A nanobody against a DUF721 domain-containing protein

Our target was a DUF721 domain-containing protein from a Gemmatimonadota bacterium, and our binder was a nanobody. Nothing here was tested at the bench: structures and effects on binding alike were predicted by a model.

The target sequence: MEEYGVLERVEQLGVLQEWPDIVGDSLSQVTKVRGIDNKTLLIEVRSSAWMMELNMLKNDVLDRVNERFEDIIFERIVFVLAETT

The starting nanobody: QVQLQESGGGLVQAGGSLTLSCAVSGLTSSTYPGGWFRQAPGKEREFVAAISGSGDGAYYTDSVKGRFTISRDNAKNTVFLQMNSLKPEDTAVYYCAALTGLIALSLFTESVVDYWGQGTQVTVSS

Modelled complex:
């Protein structure tokens, strides 16, 4: 129940809708919010090459997400690879 | 209005060191990616180094790896380039750069830069 409450707070805070504004157009075209689990933000990434680059920026992304909200809502980001075609 | 002001350039002998500073003002948020470019006489401006807004990530062109270090002090909105073991081929005008969006640091190119400084001359004599 507390896990569902955290997910609702994230949705209420608009992370999904604000994602392009938070990370910018370049990164938003290669990522999307997959979900949230236990204060971890799960981000789907289009390719393995982008995963390496995004790990260099994970704290920048966390800072921008948490800057949009007065409370720190995420402690970490996990990048997961989308199914390739 | 956004302003980038470089300082710390000058004349130095080969093997010497310089620290460049770039003070950033006028941005509404404190954590934007920053970087340095340089332009030698008769050459195109080239990428030197980039740093993430948090300062946790850095990326360097191959010719400066191990000799140059980019860093930042976000309390002062200042980005630094520590240049060690300088060579005559490092002679150039060095430009501070910033952008408002996030990008992969390896993609920090002239075309994505939103703000430029006026440049500071670094001259390395043999």

The target's site was mostly helical, spanning Val23 to Val30 and Trp50 to Glu67, and it mixed hydrophobic side chains with charged ones. Numbering ran sequentially along each chain, without an antibody scheme. Each step mutated the current lead, meaning the best design so far, and was compared with it.

Step 1. We began with tyrosine 32 to valine in CDR1 and serine 52 to threonine in CDR2, and computed binding went up. The starting nanobody had no reliable placement on the target. Now Thr52 rested against the target's Leu57, while Val32 just grazed its Arg64. Threonine's extra methyl group plausibly suited a leucine neighbor, but neither mutation was tested alone. This design became the current lead.

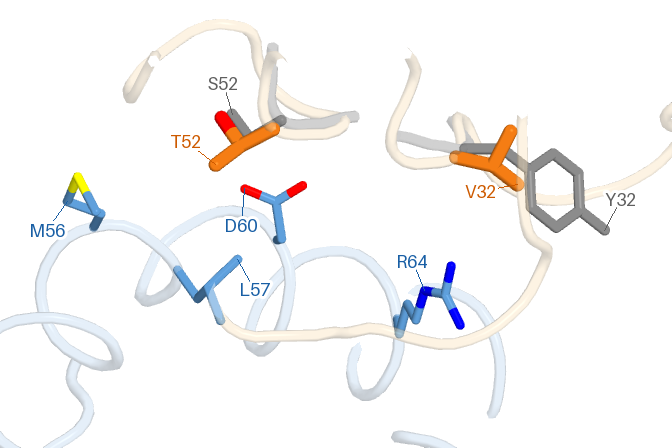
Tyrosine 32 to valine and serine 52 to threonine near the target's Met56, Leu57, Asp60 and Arg64, with old side chains gray, new ones orange and target residues blue. In every panel, a dashed line is a polar contact in that particular model; the discussion ignores those that don't recur across predictions.

Step 2. Serine 30 to threonine in CDR1, together with aspartate 56 to histidine in CDR2, was predicted to weaken binding. In the lead, Ser30 lay against the target's Arg64 and Asp56 hydrogen-bonded to its Asn59. The variant could not be placed with confidence, so we could not tell which mutation was responsible. Both were dropped.

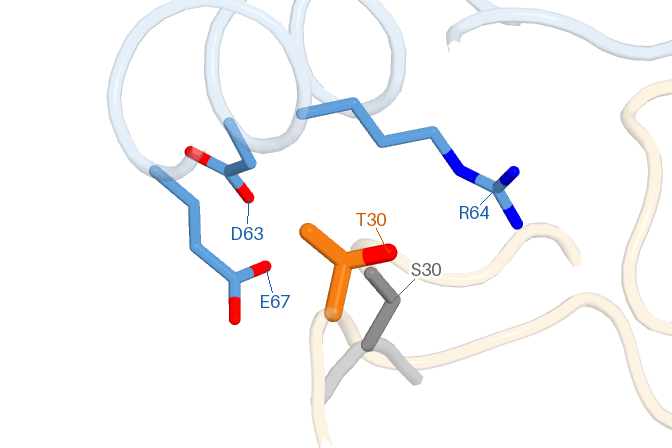
Serine 30 to threonine, with the target's Asp63, Arg64 and Glu67.

Step 3. With glycine 53 to leucine in CDR2, predicted affinity decreased sharply. The backbone of Gly53 had made a hydrogen bond to the target's Asp60, and the variant had no dependable pose. Glycine lets a loop turn tightly and approach closely, and a side chain here probably interfered with that. Glycine stayed.

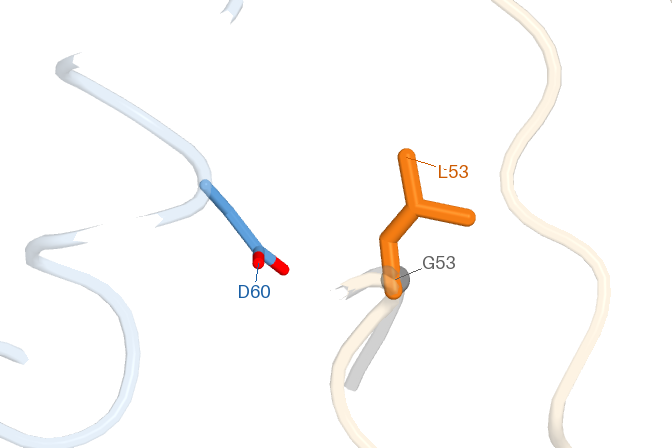
Glycine 53 to leucine, beside the target's Asp60.

Step 4. Next came valine 32 to glutamate and aspartate 56 to lysine, a pair that scored below the current lead. Val32 had only brushed the target's Arg64, whereas Asp56 had hydrogen-bonded to Asn59. Lysine is longer than aspartate and opposite in charge, so it may have disturbed that bond, but the pose was uncertain and the two effects inseparable. Neither was kept.

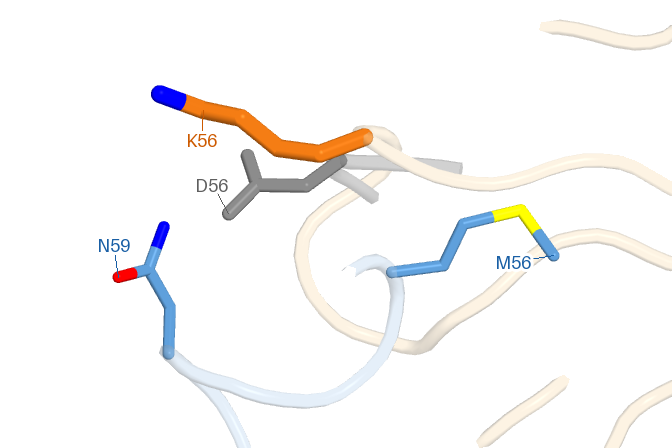
Aspartate 56 to lysine, with the target's Met56 and Asn59.

Step 5. In CDR3, leucine 102 to arginine was expected to reduce affinity greatly. Leu102 had nestled among the target's Leu27, Asp60, Val61 and Arg64, with a main-chain hydrogen bond to Val23. The arginine variant had no trustworthy pose. A long, charged side chain was presumably a poor fit for this partly hydrophobic spot next to another arginine, and we kept leucine.

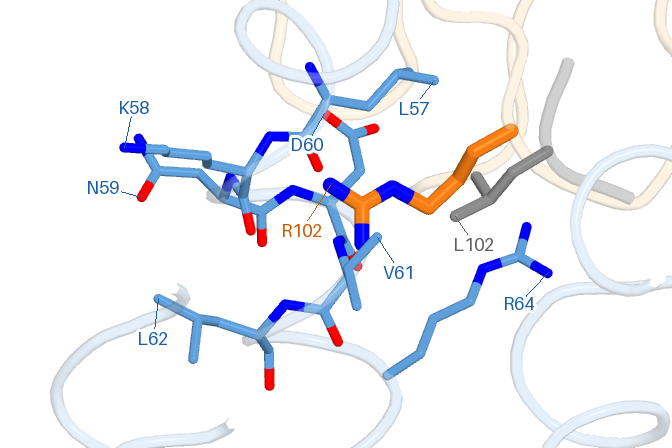
Leucine 102 to arginine, laid onto the earlier design's pose, with the target's residues Leu57 through Leu62 and Arg64.

Step 6. We then changed leucine 102 to valine, and computed binding went far down. The model could no longer settle on a placement. Valine is hydrophobic too, but it is shorter and branches next to the backbone, so it probably could not fill the space by the target's Leu27 and Val61. Shape seemed to matter as well as hydrophobicity, and the lead stood.

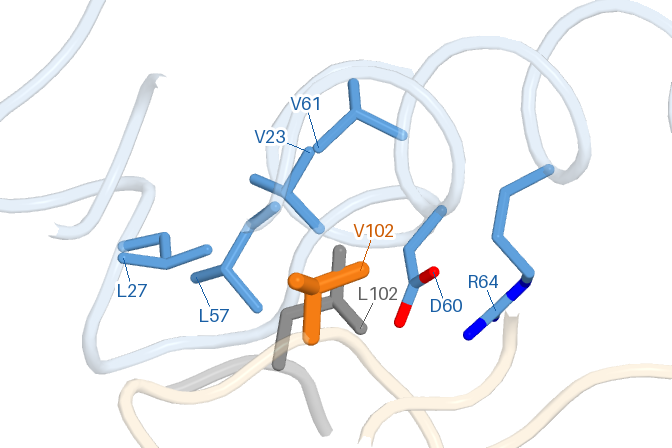
Leucine 102 to valine, among the target's Val23, Leu27, Leu57, Asp60, Val61 and Arg64.

Step 7. Aspartate 56 to leucine, combined with leucine 102 to valine, scored far below the current lead and was discarded. Once more the pose was uncertain. A leucine side chain could not hydrogen-bond to the target's Asn59 as Asp56 had, but Val102 alone had already produced a large predicted loss, so we learned little about position 56.

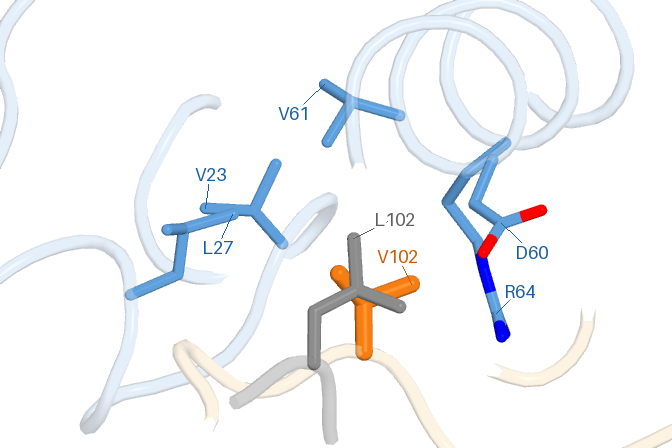
Leucine 102 to valine, with the target's Val23, Leu27, Asp60, Val61 and Arg64.

Step 8. Further along CDR3, leucine 105 to asparagine was predicted to weaken binding severely. Leu105 had made only glancing contact with the target's Glu53, yet the variant had no reliable pose. The contacts did not explain so large an effect; perhaps the leucine helped hold the loop in shape. It was retained.

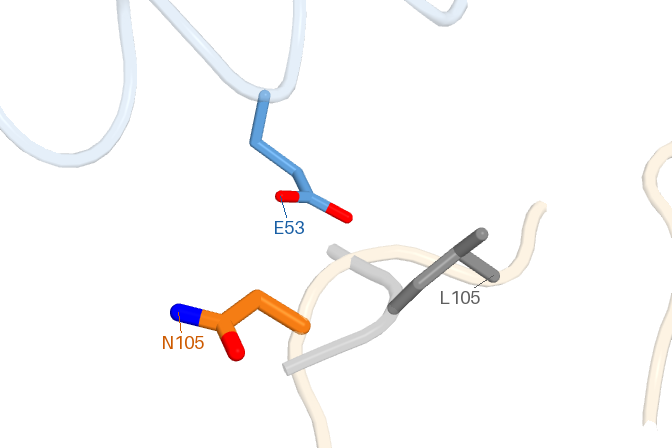
Leucine 105 to asparagine, beside the target's Glu53.

Step 9. For threonine 52 to histidine, predicted affinity was essentially unchanged. Histidine kept threonine's contact with the target's Leu57, added one with Met56 and hydrogen-bonded to Glu53. Elsewhere, the nanobody's Leu102 reached Leu57, but its Ser106 lost a hydrogen bond to Glu53. The gains and the loss may have canceled, and Thr52 remained.

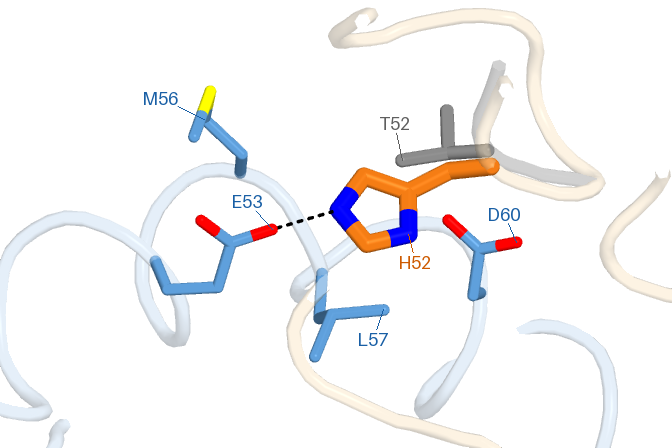
Threonine 52 to histidine, with the target's Glu53, Met56, Leu57 and Asp60.

Step 10. Serine 54 to arginine, in CDR2, scored about level with the current lead. Serine had hydrogen-bonded to the target's Asp60 through both backbone and side chain. Arginine kept the backbone bond, leaned on Asn59 and formed a salt bridge with Asp63. The nanobody's Leu105 also met the target's Met56, while its Asp56 came close to the like-charged Asp60. The trade appeared even, and we kept serine.

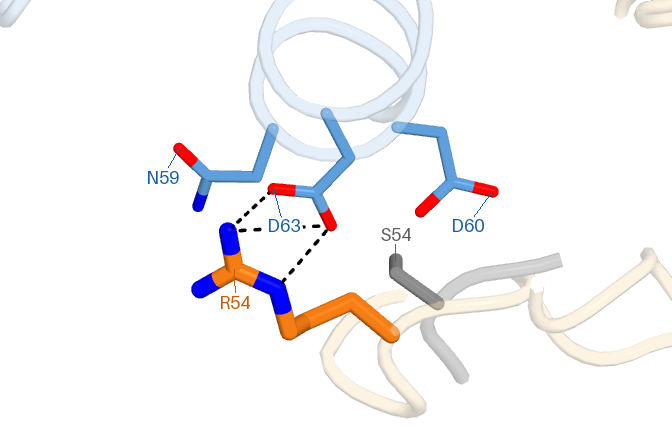
Serine 54 to arginine, with the target's Asn59, Asp60 and Asp63.

Step 11. When we changed glycine 53 to aspartate, computed binding dropped steeply. In place of glycine's backbone bond to the target's Asp60, we had a complex that could not be modelled with confidence. Repulsion between the aspartates may have contributed, but neutral leucine had also fared badly, so a lack of room was the simpler inference. The mutation was dropped.

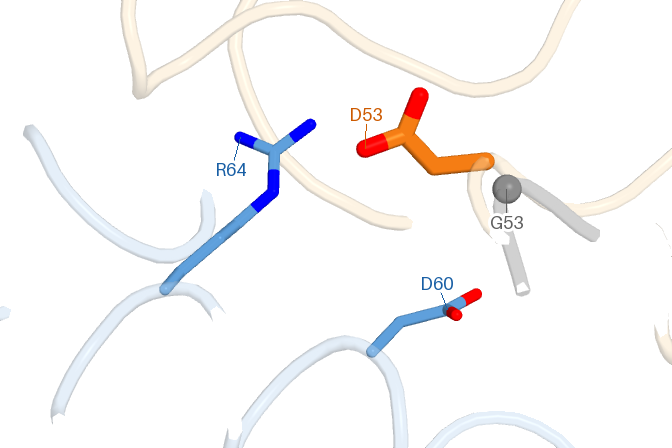
Glycine 53 to aspartate, near the target's Asp60 and Arg64.

Step 12. Glycine 53 to arginine, with serine 106 to proline in CDR3, was expected to reduce affinity by a wide margin. Gly53 had hydrogen-bonded to the target's Asp60, and Ser106 to its Glu53; the variant had no dependable placement. Arginine adds bulk, while proline lacks both a hydroxyl and a backbone NH. Either could have done the damage, and neither went forward.

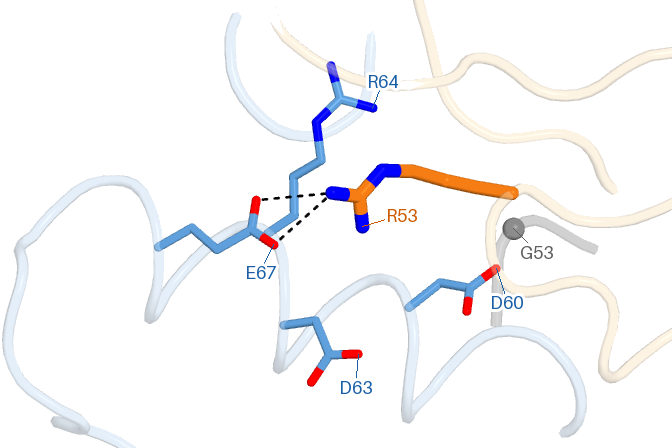
Glycine 53 to arginine, with the target's Asp60, Asp63, Arg64 and Glu67.

Step 13. On its own, serine 106 to glycine made predicted affinity decrease greatly. It removed the hydroxyl that had bonded to the target's Glu53, and the pose became uncertain. That bond had been lost in step 9 without a net cost, though histidine had supplied another. Glycine offered no replacement and may also have loosened the loop. Serine stayed.

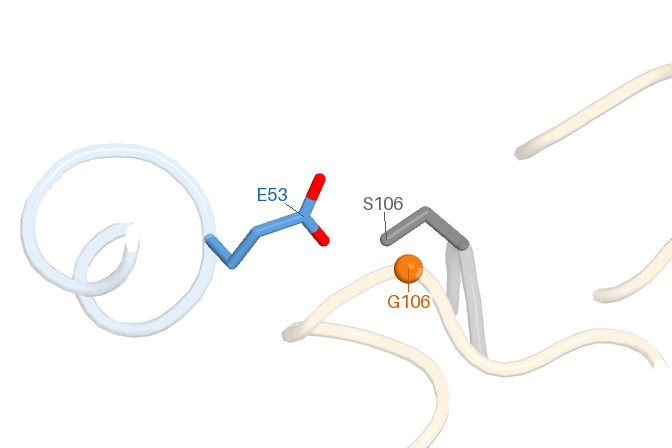
Serine 106 to glycine, laid onto the earlier design's pose, beside the target's Glu53.

Step 14. In CDR3, alanine 104 to phenylalanine was predicted to strengthen binding greatly. Alanine had touched only the target's Trp50 and Glu53. The ring kept those contacts and reached Ser26, Leu27, Val30, Leu54 and Leu57, apparently filling a hydrophobic pocket that alanine had left largely empty. The nanobody's Ser106 gained a backbone hydrogen bond to Glu53, although its Leu102 lost the main-chain bond to Val23. This became the current lead.

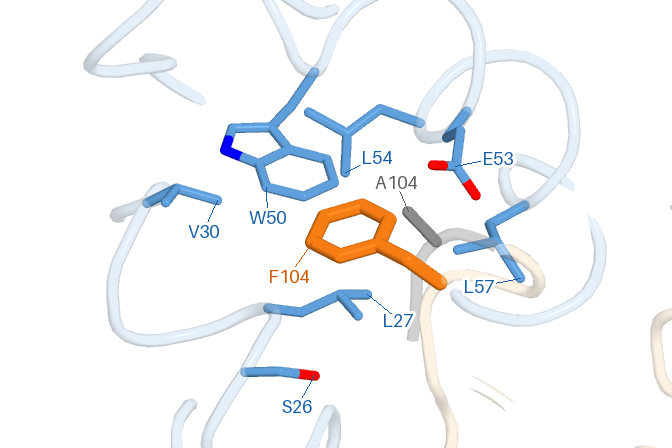
Alanine 104 to phenylalanine, among the target's Ser26, Leu27, Val30, Trp50, Glu53, Leu54 and Leu57.

Step 15. With serine 30 to histidine and valine 32 to glutamate, computed binding held about steady. Histidine hydrogen-bonded to the target's Glu67, as serine had. Glu32 turned valine's faint contact with Arg64 into a salt bridge, but the nanobody's Thr100 lost its backbone bond to that arginine. One polar contact seemed to have replaced another, and the lead was unchanged.

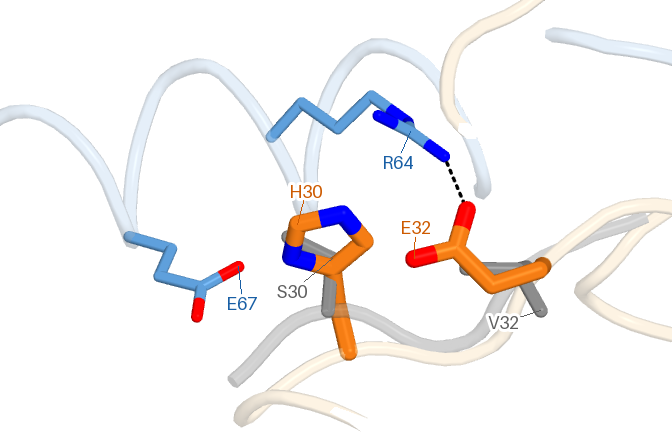
Serine 30 to histidine and valine 32 to glutamate, with the target's Arg64 and Glu67.

Step 16. Glycine 34 to alanine in CDR1 and glycine 101 to glutamate in CDR3 together scored above the current lead. Position 34 had no consistent target contact before or after. Gly101 had skimmed the target's Arg64, whereas Glu101 lay against Gly24, close to the like-charged Asp25. These contacts did not clearly explain the gain. Replacing glycines may have steadied the loops, but neither mutation was isolated. Both were carried forward in the new lead.

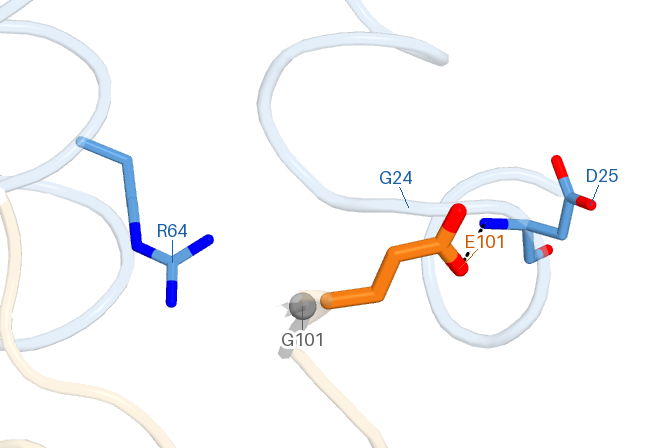
Glycine 101 to glutamate, with the target's Gly24, Asp25 and Arg64.

Step 17. We paired serine 30 to histidine with leucine 102 to phenylalanine, and predicted affinity fell a long way. Ser30 had touched the target's Arg64 and hydrogen-bonded to Glu67; histidine made no lasting contact, and the nanobody's Thr31 lost its backbone bond to Arg64. Phe102 met the same residues as leucine: Val23, Leu27, Asp60, Val61 and Arg64. Since His30 had been tolerated in step 15, the bulkier ring may have displaced CDR1, though the background differed and the cause remained open. We kept neither.

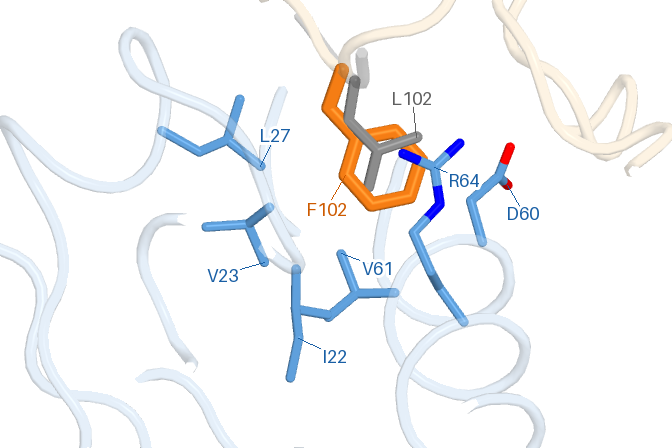
Leucine 102 to phenylalanine, among the target's Ile22, Val23, Leu27, Asp60, Val61 and Arg64.

Step 18. Phenylalanine 104 to tryptophan was expected to reduce affinity substantially. Tryptophan touched the target's Leu27, Val30, Trp50, Glu53, Leu54 and Leu57, as phenylalanine did in this lead, plus Ser26. The nanobody's Leu105 lost its backbone bond to Glu53, while its Asp56 no longer sat close to Asp60. The larger ring probably overfilled the pocket and shifted the loop, so phenylalanine remained.

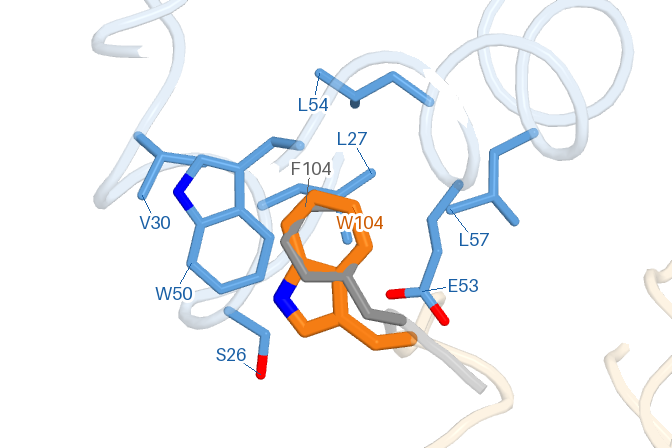
Phenylalanine 104 to tryptophan, with the target's Ser26, Leu27, Val30, Trp50, Glu53, Leu54 and Leu57.

Step 19. With aspartate 56 to serine and phenylalanine 104 to leucine, computed binding went down. Ser56 bonded to the backbone of the target's Met56 instead of to Asn59, and removed the like-charge pairing with Asp60. Leu104 kept Leu27, Trp50, Glu53 and Leu54 but lost Val30 and Leu57. An underfilled pocket would fit our other results at 104, although the serine's share was unknown. Neither was adopted.

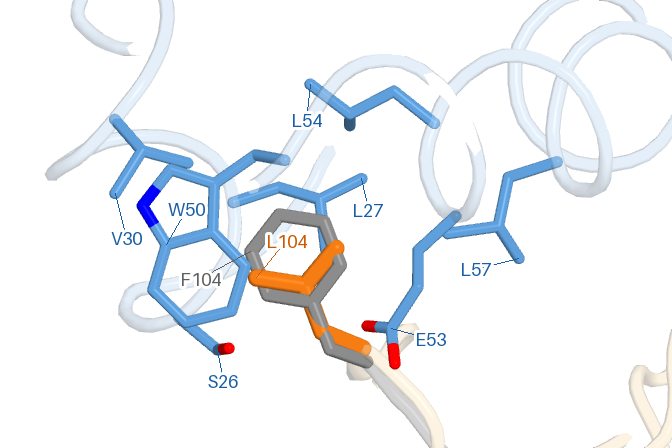
Phenylalanine 104 to leucine, with the target's Ser26, Leu27, Val30, Trp50, Glu53, Leu54 and Leu57.

The best design overall came from step 16. It carried Val32, Ala34, Thr52, Glu101 and Phe104, had a confidently modelled interface, and scored far above the starting nanobody.

Its sequence: QVQLQESGGGLVQAGGSLTLSCAVSGLTSSTVPAGWFRQAPGKEREFVAAITGSGDGAYYTDSVKGRFTISRDNAKNTVFLQMNSLKPEDTAVYYCAALTELIFLSLFTESVVDYWGQGTQVTVSS

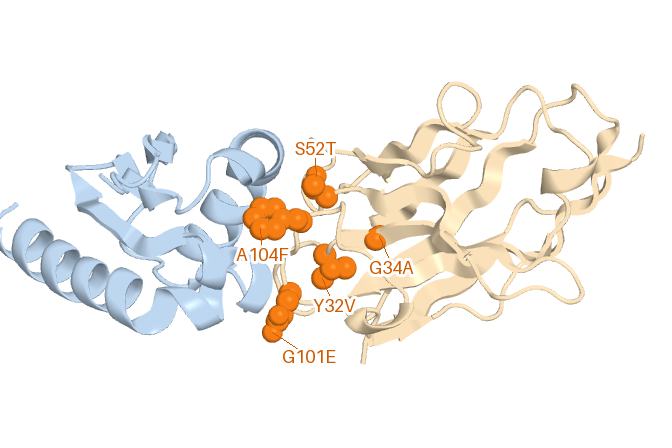
The whole final complex, with the target pale blue, the nanobody pale orange and the side chains that differ from the start as orange spheres.

So what did this target want from a binder? The predictions favored two closely fitted hydrophobic side chains in CDR3. One was phenylalanine at 104, in the pocket lined by the target's Leu27, Val30, Trp50, Leu54 and Leu57. The other was leucine at 102, against the target's Val23, Leu27 and Val61. The nanobody's Leu107 added packing on Trp50, and Leu105 was worth keeping despite its limited contact.

Around that core, the predictions favored hydrogen bonds to the target's charged residues: from Leu105's backbone and Ser106 to Glu53, from Gly53 and Ser54 to Asp60, from the backbones of Thr31 and Thr100 to Arg64, and from Ser30 to Glu67. Position 52 accepted threonine or histidine, and position 54 serine or arginine. Ala34 and Glu101 were favored as a pair, and Asp56 was never changed alone.

The predictions argued against adding a side chain at 53, shortening or charging the one at 102, putting asparagine at 105 or glycine at 106, and going as small as alanine or as large as tryptophan at 104. New salt bridges at the edge of the site brought no net predicted gain, whereas filling the hydrophobic pocket with a ring of matching size brought the largest.